Target, an HMA domain-containing protein from Flavobacteriaceae: MVKMADISIEGMACQEGCADAIQANLTKIKGVNAAEVKYESGKAKIEFNPSLVSSEEIQKTITDTKVKDYIYTIKDVTITSKK

Starting design, a 79-residue minibinder: SEEEEYRRFLQSIAREIAAALDALQDGMMTSKKSMRQSIRRLNLLLRELNNNPRDSSMARMLKRMIRIVIRMLRRRIAQ

Predicted starting complex, target first:
């Protein structure tokens, strides 16, 4: 069953430098079908297969993304089932 | 605790202000579009500070810093 993660991210500096880098790393994860990261809202939406990847692994990918010395932290995570 | 949550709220905003300023100075924010996006994000953070019922010297300082960075972005867009 496919799930959606709605994640609030703090610490991004702009779309091109931060949000796009996080999005690229998320789309590389086996089990992530789609990822959208928006700097302006501070939110990520990730469609994933929970049999292949956990929400914790998705969160770690976000916080481990390296752009200069920026620090990304997770404020909120909401997981729902995709219909 | 409520005090700890408030401290983290202020620290998060401070970190985003610093990151926006650094991205502007470092040239990572290269287009007028990304500068406008940063202004909209910073205004969102300013609203979060204004909507929080707690007032503190740190919150007031962060509001001033946001307004300064917004002015810098607007000047850069005008160039």
């Amino acid at each position: 069953m496919v799930k959606m993660a709605d994640i609030s991210i703090e610490g991004m500096a702009c779309q091109e430098g931060c949000a796009d880098a996080i999005q690229a790393n998320l789309t590389k994860i086996k089990g992530v079908n789609a990822a959208e990261v928006k700097y302006e809202s501070g939110k990520a939406k990730i469609e994933f297969n929970p049999s292949l990847v956990s929400s914790e692994e998705i969160q770690k990918t976000i916080t481990d993304t390296k752009v200069k010395d920026y620090i990304y932290t997770i404020k909120d995570v909401t997981i729902t089932s995709k219909k | 605790s409520e005090e700890e949550e408030y401290r983290r709220f202020l620290q998060s905003i401070a970190r985003e202000i610093a990151a926006a300023l650094d991205a502007l100075q470092d040239g990572m924010m290269t287009s007028k579009k990304s500068m406008r996006q940063s202004i909209r994000r910073l205004n969102l953070l300013l609203r979060e500070l204004n909507n929080n019922p707690r007032d503190s010297s740190m919150a007031r300082m962060l509001k001033r810093m946001i307004r300064i960075v917004i002015r810098m972005l607007r000047r850069r867009i005008a160039q």

The site combines strand residues of the target, such as Glu10, with loops bearing Gly11 to Gly17, Tyr39 to Ser41, and Val67 to Ile71. The binder meets it with helix 1, helix 2 and the loop between them. All structures and binding effects here are predicted by computer, and none is measured. Each variant is made from, and compared with, the baseline, meaning the best design so far.

## Positions 28 and 57

What does Met28Glu/Ser57Ala do to the starting design?

Result: The variant is strongly disfavored by the calculation, and no reliable complex emerges. In the baseline, the binder's loop residue Met28 rests against target Cys14, Gly17, Val67, Lys68 and Tyr70, while Ser57 in helix 3 has no lasting contact. Putting a charge into that largely nonpolar patch is the likelier problem, though the two mutations are not separated.

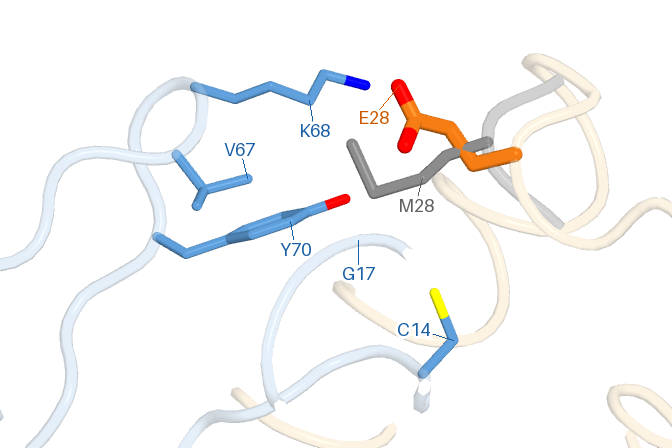
Met28Glu is shown with target Cys14, Gly17, Val67, Lys68 and Tyr70, with the old side chain gray, the new one orange and target residues blue. Only one of the repeated predictions is pictured each time, with dashes for its possible hydrogen bonds; some don't hold up in repeat predictions, and the text doesn't count them.

## Position 15

How does Arg15Asn fare in helix 1?

Result: It is a poorer predicted binder. The long arginine side chain lies against target Ile71, whereas asparagine keeps no stable contact, probably because it is too short.

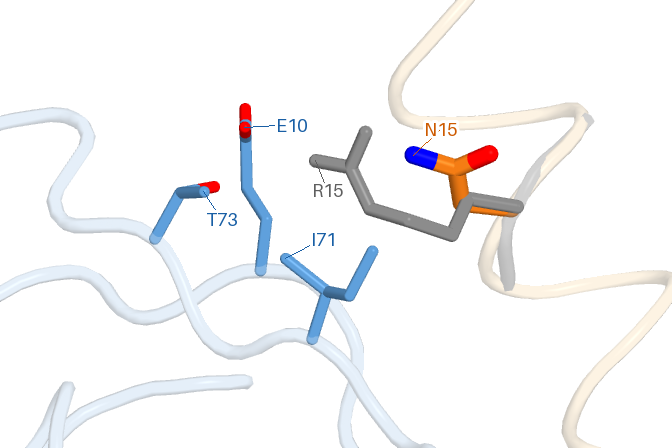
Arg15Asn is shown with target Glu10, Ile71 and Thr73.

## Positions 22 and 38

What happens with Asp22Gln/Ser38Tyr, one mutation in each interface helix?

Result: The calculation disfavors the pair heavily and cannot place the binder with confidence. Binder Asp22 forms a salt bridge with target Lys68 and both touches and hydrogen-bonds to Tyr70, while binder Ser38 touches and hydrogen-bonds to target Tyr39. Glutamine removes a charge and tyrosine adds bulk, and either could be responsible.

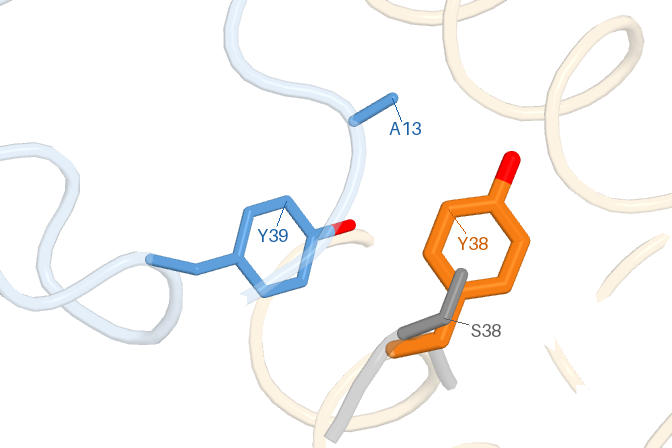
Ser38Tyr is shown with target Ala13 and Tyr39.

## Position 41

What is the effect of Arg41Tyr in helix 2?

Result: This is a far poorer predicted binder, with no trustworthy docked arrangement. Arginine lies along target Tyr39 and Glu40 and hydrogen-bonds to the backbone of Glu40 and Ser41. A rigid ring with one hydroxyl presumably cannot replace its flexible reach and multiple hydrogen-bond donors.

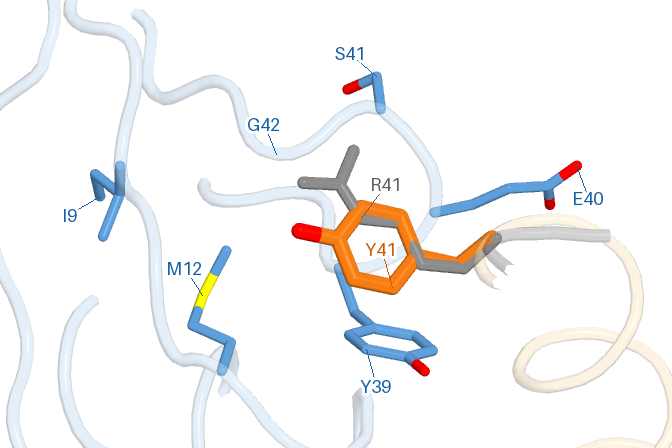
Arg41Tyr, laid onto the baseline's pose, is shown with target Ile9, Met12, Tyr39, Glu40, Ser41 and Gly42.

## Position 40

And the neighboring arginine, with Arg40His?

Result: The calculation is essentially indifferent, so the baseline stays. Histidine still sits against target Glu40, with a hydrogen bond in place of the salt bridge, and binder Arg41 loses its bond to that residue's backbone. A polar partner seems sufficient at binder position 40.

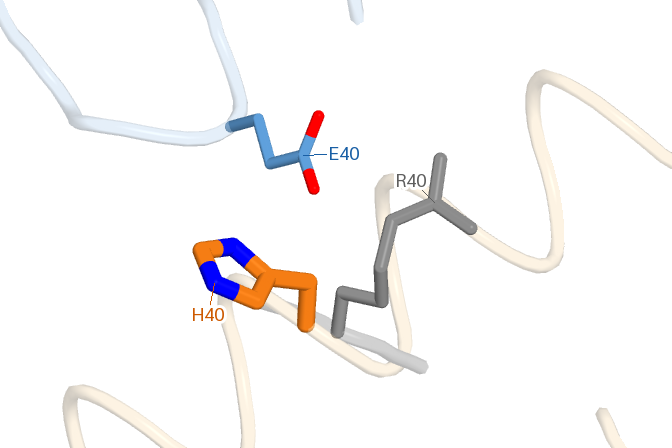
Arg40His is shown with target Glu40.

## Position 38

What does Ser38Ala do in helix 2?

Result: It is favored by the calculation and becomes the baseline. Serine's hydrogen bond to target Tyr39 disappears, and alanine only grazes the ring, so the contacts do not explain the gain. Alanine's greater preference for helices may contribute.

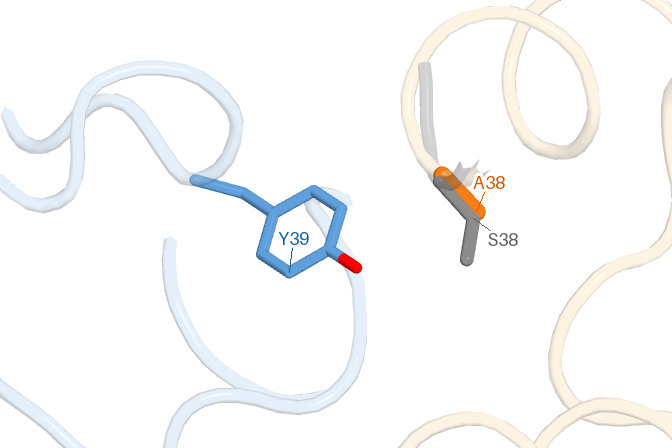
Ser38Ala is shown with target Tyr39.

## Position 19

How does the reverse exchange, Ala19Ser, fare in helix 1?

Result: The variant is sharply disfavored by the calculation, and its placement on the target is uncertain. The binder's alanine nestles against target Ala13 and Tyr70. A hydroxyl in this close nonpolar contact probably gives up water without finding a good partner.

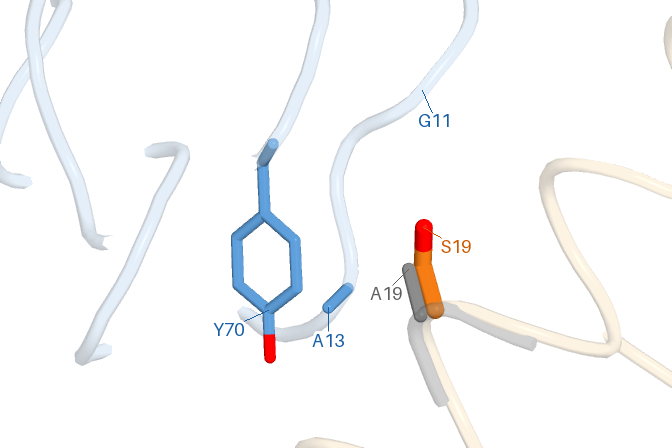
Ala19Ser is shown with target Gly11, Ala13 and Tyr70.

## Position 30

What comes of Thr30Ser in the connecting loop?

Result: This is a better predicted binder, and the mutation is carried forward. Threonine only brushes target Glu16, serine has no persistent contact, and binder Met29 stops touching target Cys14. These losses offer no explanation for the improvement.

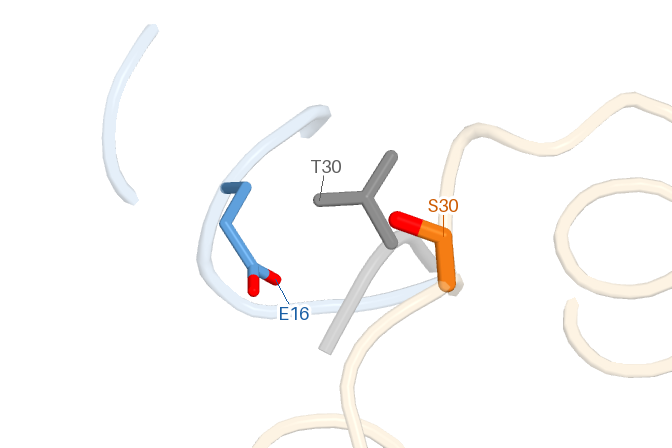
Thr30Ser is shown with target Glu16.

## Positions 23 and 28

What about the nonpolar pair Ala23Ile/Met28Leu?

Result: The calculation strongly disfavors it and yields no dependable complex. Binder Ala23, in helix 1, lightly touches target Ala13, Cys14 and Tyr70, beside the patch that Met28 covers. Isoleucine may crowd this space, or branched leucine may fit less well than flexible methionine; the pair cannot tell us which.

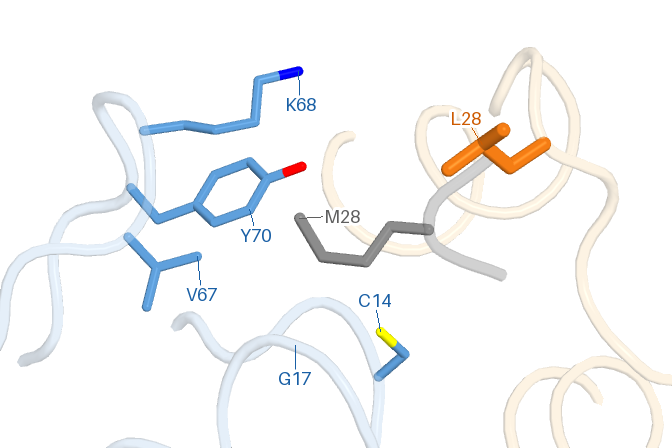
Met28Leu, laid onto the baseline's pose, is shown with target Cys14, Gly17, Val67, Lys68 and Tyr70.

## Position 16

What does the charge reversal Glu16Arg do in helix 1?

Result: It makes a much poorer predicted binder, whose position on the target is unresolved. The binder's glutamate sits against target Gly11 and hydrogen-bonds to its backbone. A carboxylate can accept a bond from a backbone NH, a role that arginine's donor-rich tip is unlikely to fill.

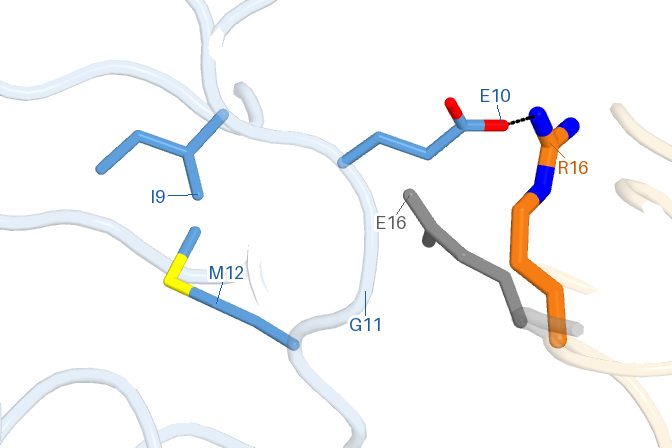
Glu16Arg is shown with target Ile9, Glu10, Gly11 and Met12.

## Positions 9 and 26

How does Phe9Arg/Asp26Ser, at opposite ends of helix 1, compare?

Result: The pair is favored by the calculation, and both mutations join the baseline. Phenylalanine has no regular target contact, but arginine forms a salt bridge with target Glu10, despite the nearby positive charge of Lys75. Serine gives up aspartate's salt bridge with target Lys68 and hardly meets it, while binder Arg15 loses a hydrogen bond to target Thr73. The new bridge may outweigh these losses, but neither mutation is tested alone.

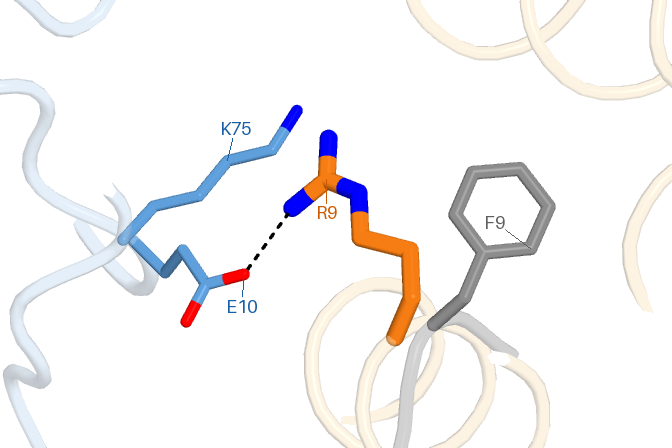
Phe9Arg is shown with target Glu10 and Lys75.

## Position 41 with histidine

What does Arg41His do?

Result: The calculation disfavors it by a wide margin. Histidine still touches target Tyr39 but loses the contact with Glu40 and the backbone bonds to Glu40 and Ser41. Binder Ser12 also stops resting against target Glu10. As with tyrosine, a ring appears unable to reproduce arginine's reach and bonding.

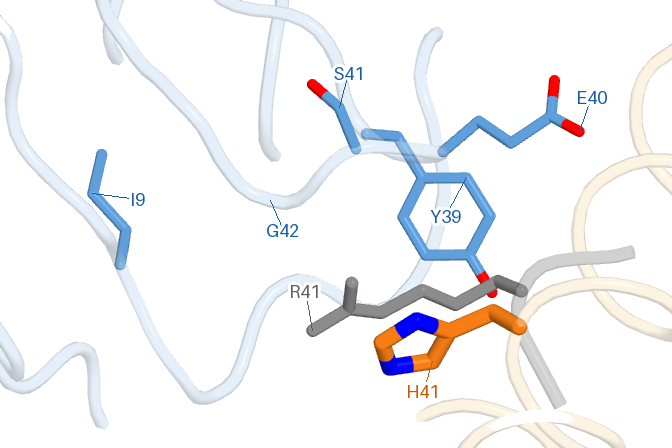
Arg41His is shown with target Ile9, Tyr39, Glu40, Ser41 and Gly42.

## Position 12

What follows from Ser12Asn in helix 1?

Result: It is neither a better nor a poorer predicted binder, and serine stays. Both side chains touch and hydrogen-bond to target Glu10, which suggests that either small polar group serves. Binder Arg15 gains hydrogen bonds to target Thr73 and the Ile71 backbone, without evident benefit.

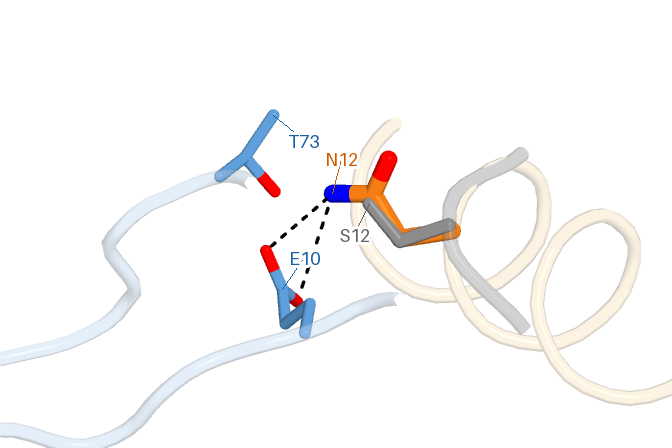
Ser12Asn is shown with target Glu10 and Thr73.

## Position 16 with valine

How does a nonpolar side chain fare, in Glu16Val?

Result: The variant is a far poorer predicted binder. Valine leans on target Glu10 instead of Gly11 and cannot make glutamate's hydrogen bond. Binder Ser12 and Ala19 lose their packing against target Glu10 and Ala13, respectively. In helix 2, Gln37 now touches target Glu40, and Arg41 trades the backbone of target Ser41 for that of Tyr39. The glutamate seems to help seat the whole binder.

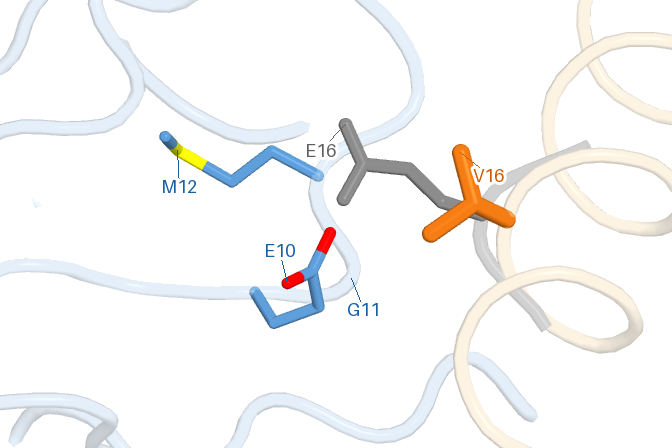
Glu16Val is shown with target Glu10, Gly11 and Met12.

## Positions 20 and 41

What is the effect of Ala20Ser/Arg41Gln?

Result: The combination is heavily disfavored by the calculation. Position 20, in helix 1, only skims target Ala13 with either residue, while glutamine keeps target Tyr39 but loses Glu40 and Ser41. Binder Glu16 loses its bond to target Gly11, and Ser12 and Ala19 ease off Glu10 and Ala13, although Ala19 and Asp22 gain contacts with target Tyr70 and Lys68. Earlier variants make the missing arginine the main suspect, but serine may contribute.

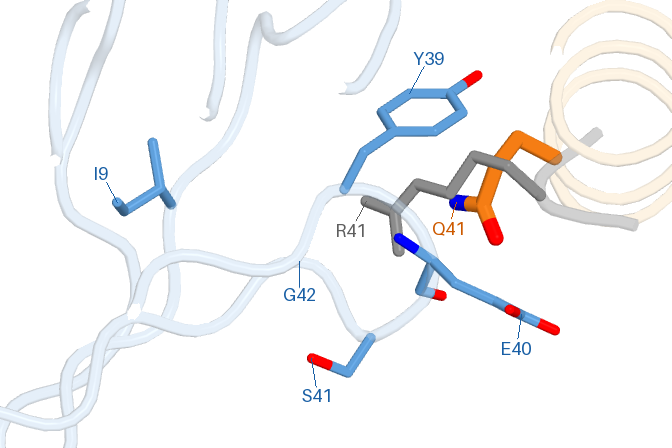
Arg41Gln is shown with target Ile9, Tyr39, Glu40, Ser41 and Gly42.

## Position 16 with glutamine

What happens when Glu16Gln keeps the shape and removes the charge?

Result: It is disfavored by the calculation, though less severely than arginine or valine. Glutamine hydrogen-bonds to target Glu10 rather than the Gly11 backbone. Binder Ser12, Ala19 and Arg40 lose packing against target Glu10, Ala13 and Glu40, respectively. Binder Ser30 and Ser31 gain bonds to the target's own Glu16, and Asp22 settles against target Lys68, apparently without compensating. Shape alone seems insufficient here.

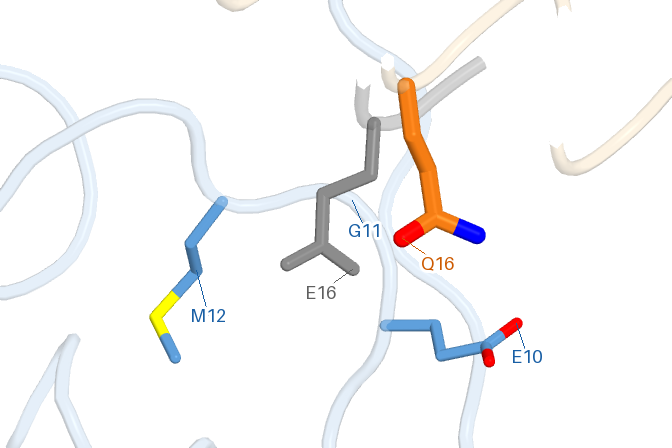
Glu16Gln is shown with target Glu10, Gly11 and Met12.

## The design and its target

The best design carries Phe9Arg/Asp26Ser/Thr30Ser/Ser38Ala. It is a far better predicted binder than the start, and its interface is modelled with confidence.

Final design: SEEEEYRRRLQSIAREIAAALDALQSGMMSSKKSMRQAIRRLNLLLRELNNNPRDSSMARMLKRMIRIVIRMLRRRIAQ

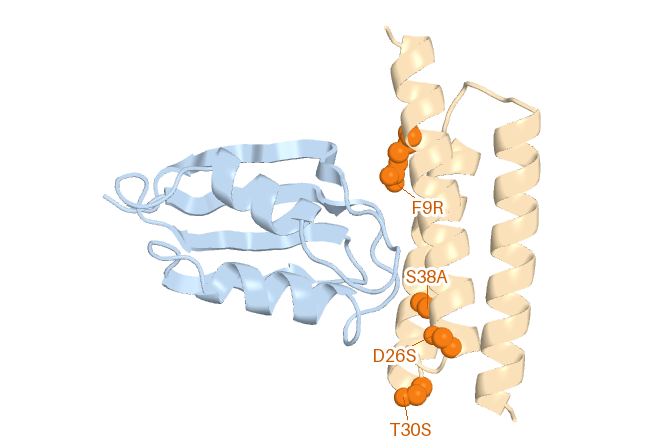
The whole final complex is shown with the target pale blue, the binder pale orange and the side chains that differ from the start as orange spheres.

The predictions most clearly favor three binder residues: Glu16, whose carboxylate meets the backbone of target Gly11; Ala19, small and nonpolar against target Ala13 and Tyr70; and Arg41, reaching past target Tyr39 to the backbone of Glu40 and Ser41. A long side chain at position 15 is also preferred, lying on target Ile71. Binder Met28 on the nonpolar patch, Asp22 beside target Lys68 and Tyr70, and the small Ala23 look worth keeping, although they are changed only in pairs.

Around this core, the final model places binder Arg8 and Arg9 against target Glu10. The calculation accepts serine or asparagine at position 12 and arginine or histidine at 40, and it prefers serine at 30 and alanine at 38, so not every hydrogen bond needs preserving. What the predictions argue against is losing the carboxylate at 16, adding a hydroxyl at 19, shortening the side chain at 15, or replacing the arginine at 41.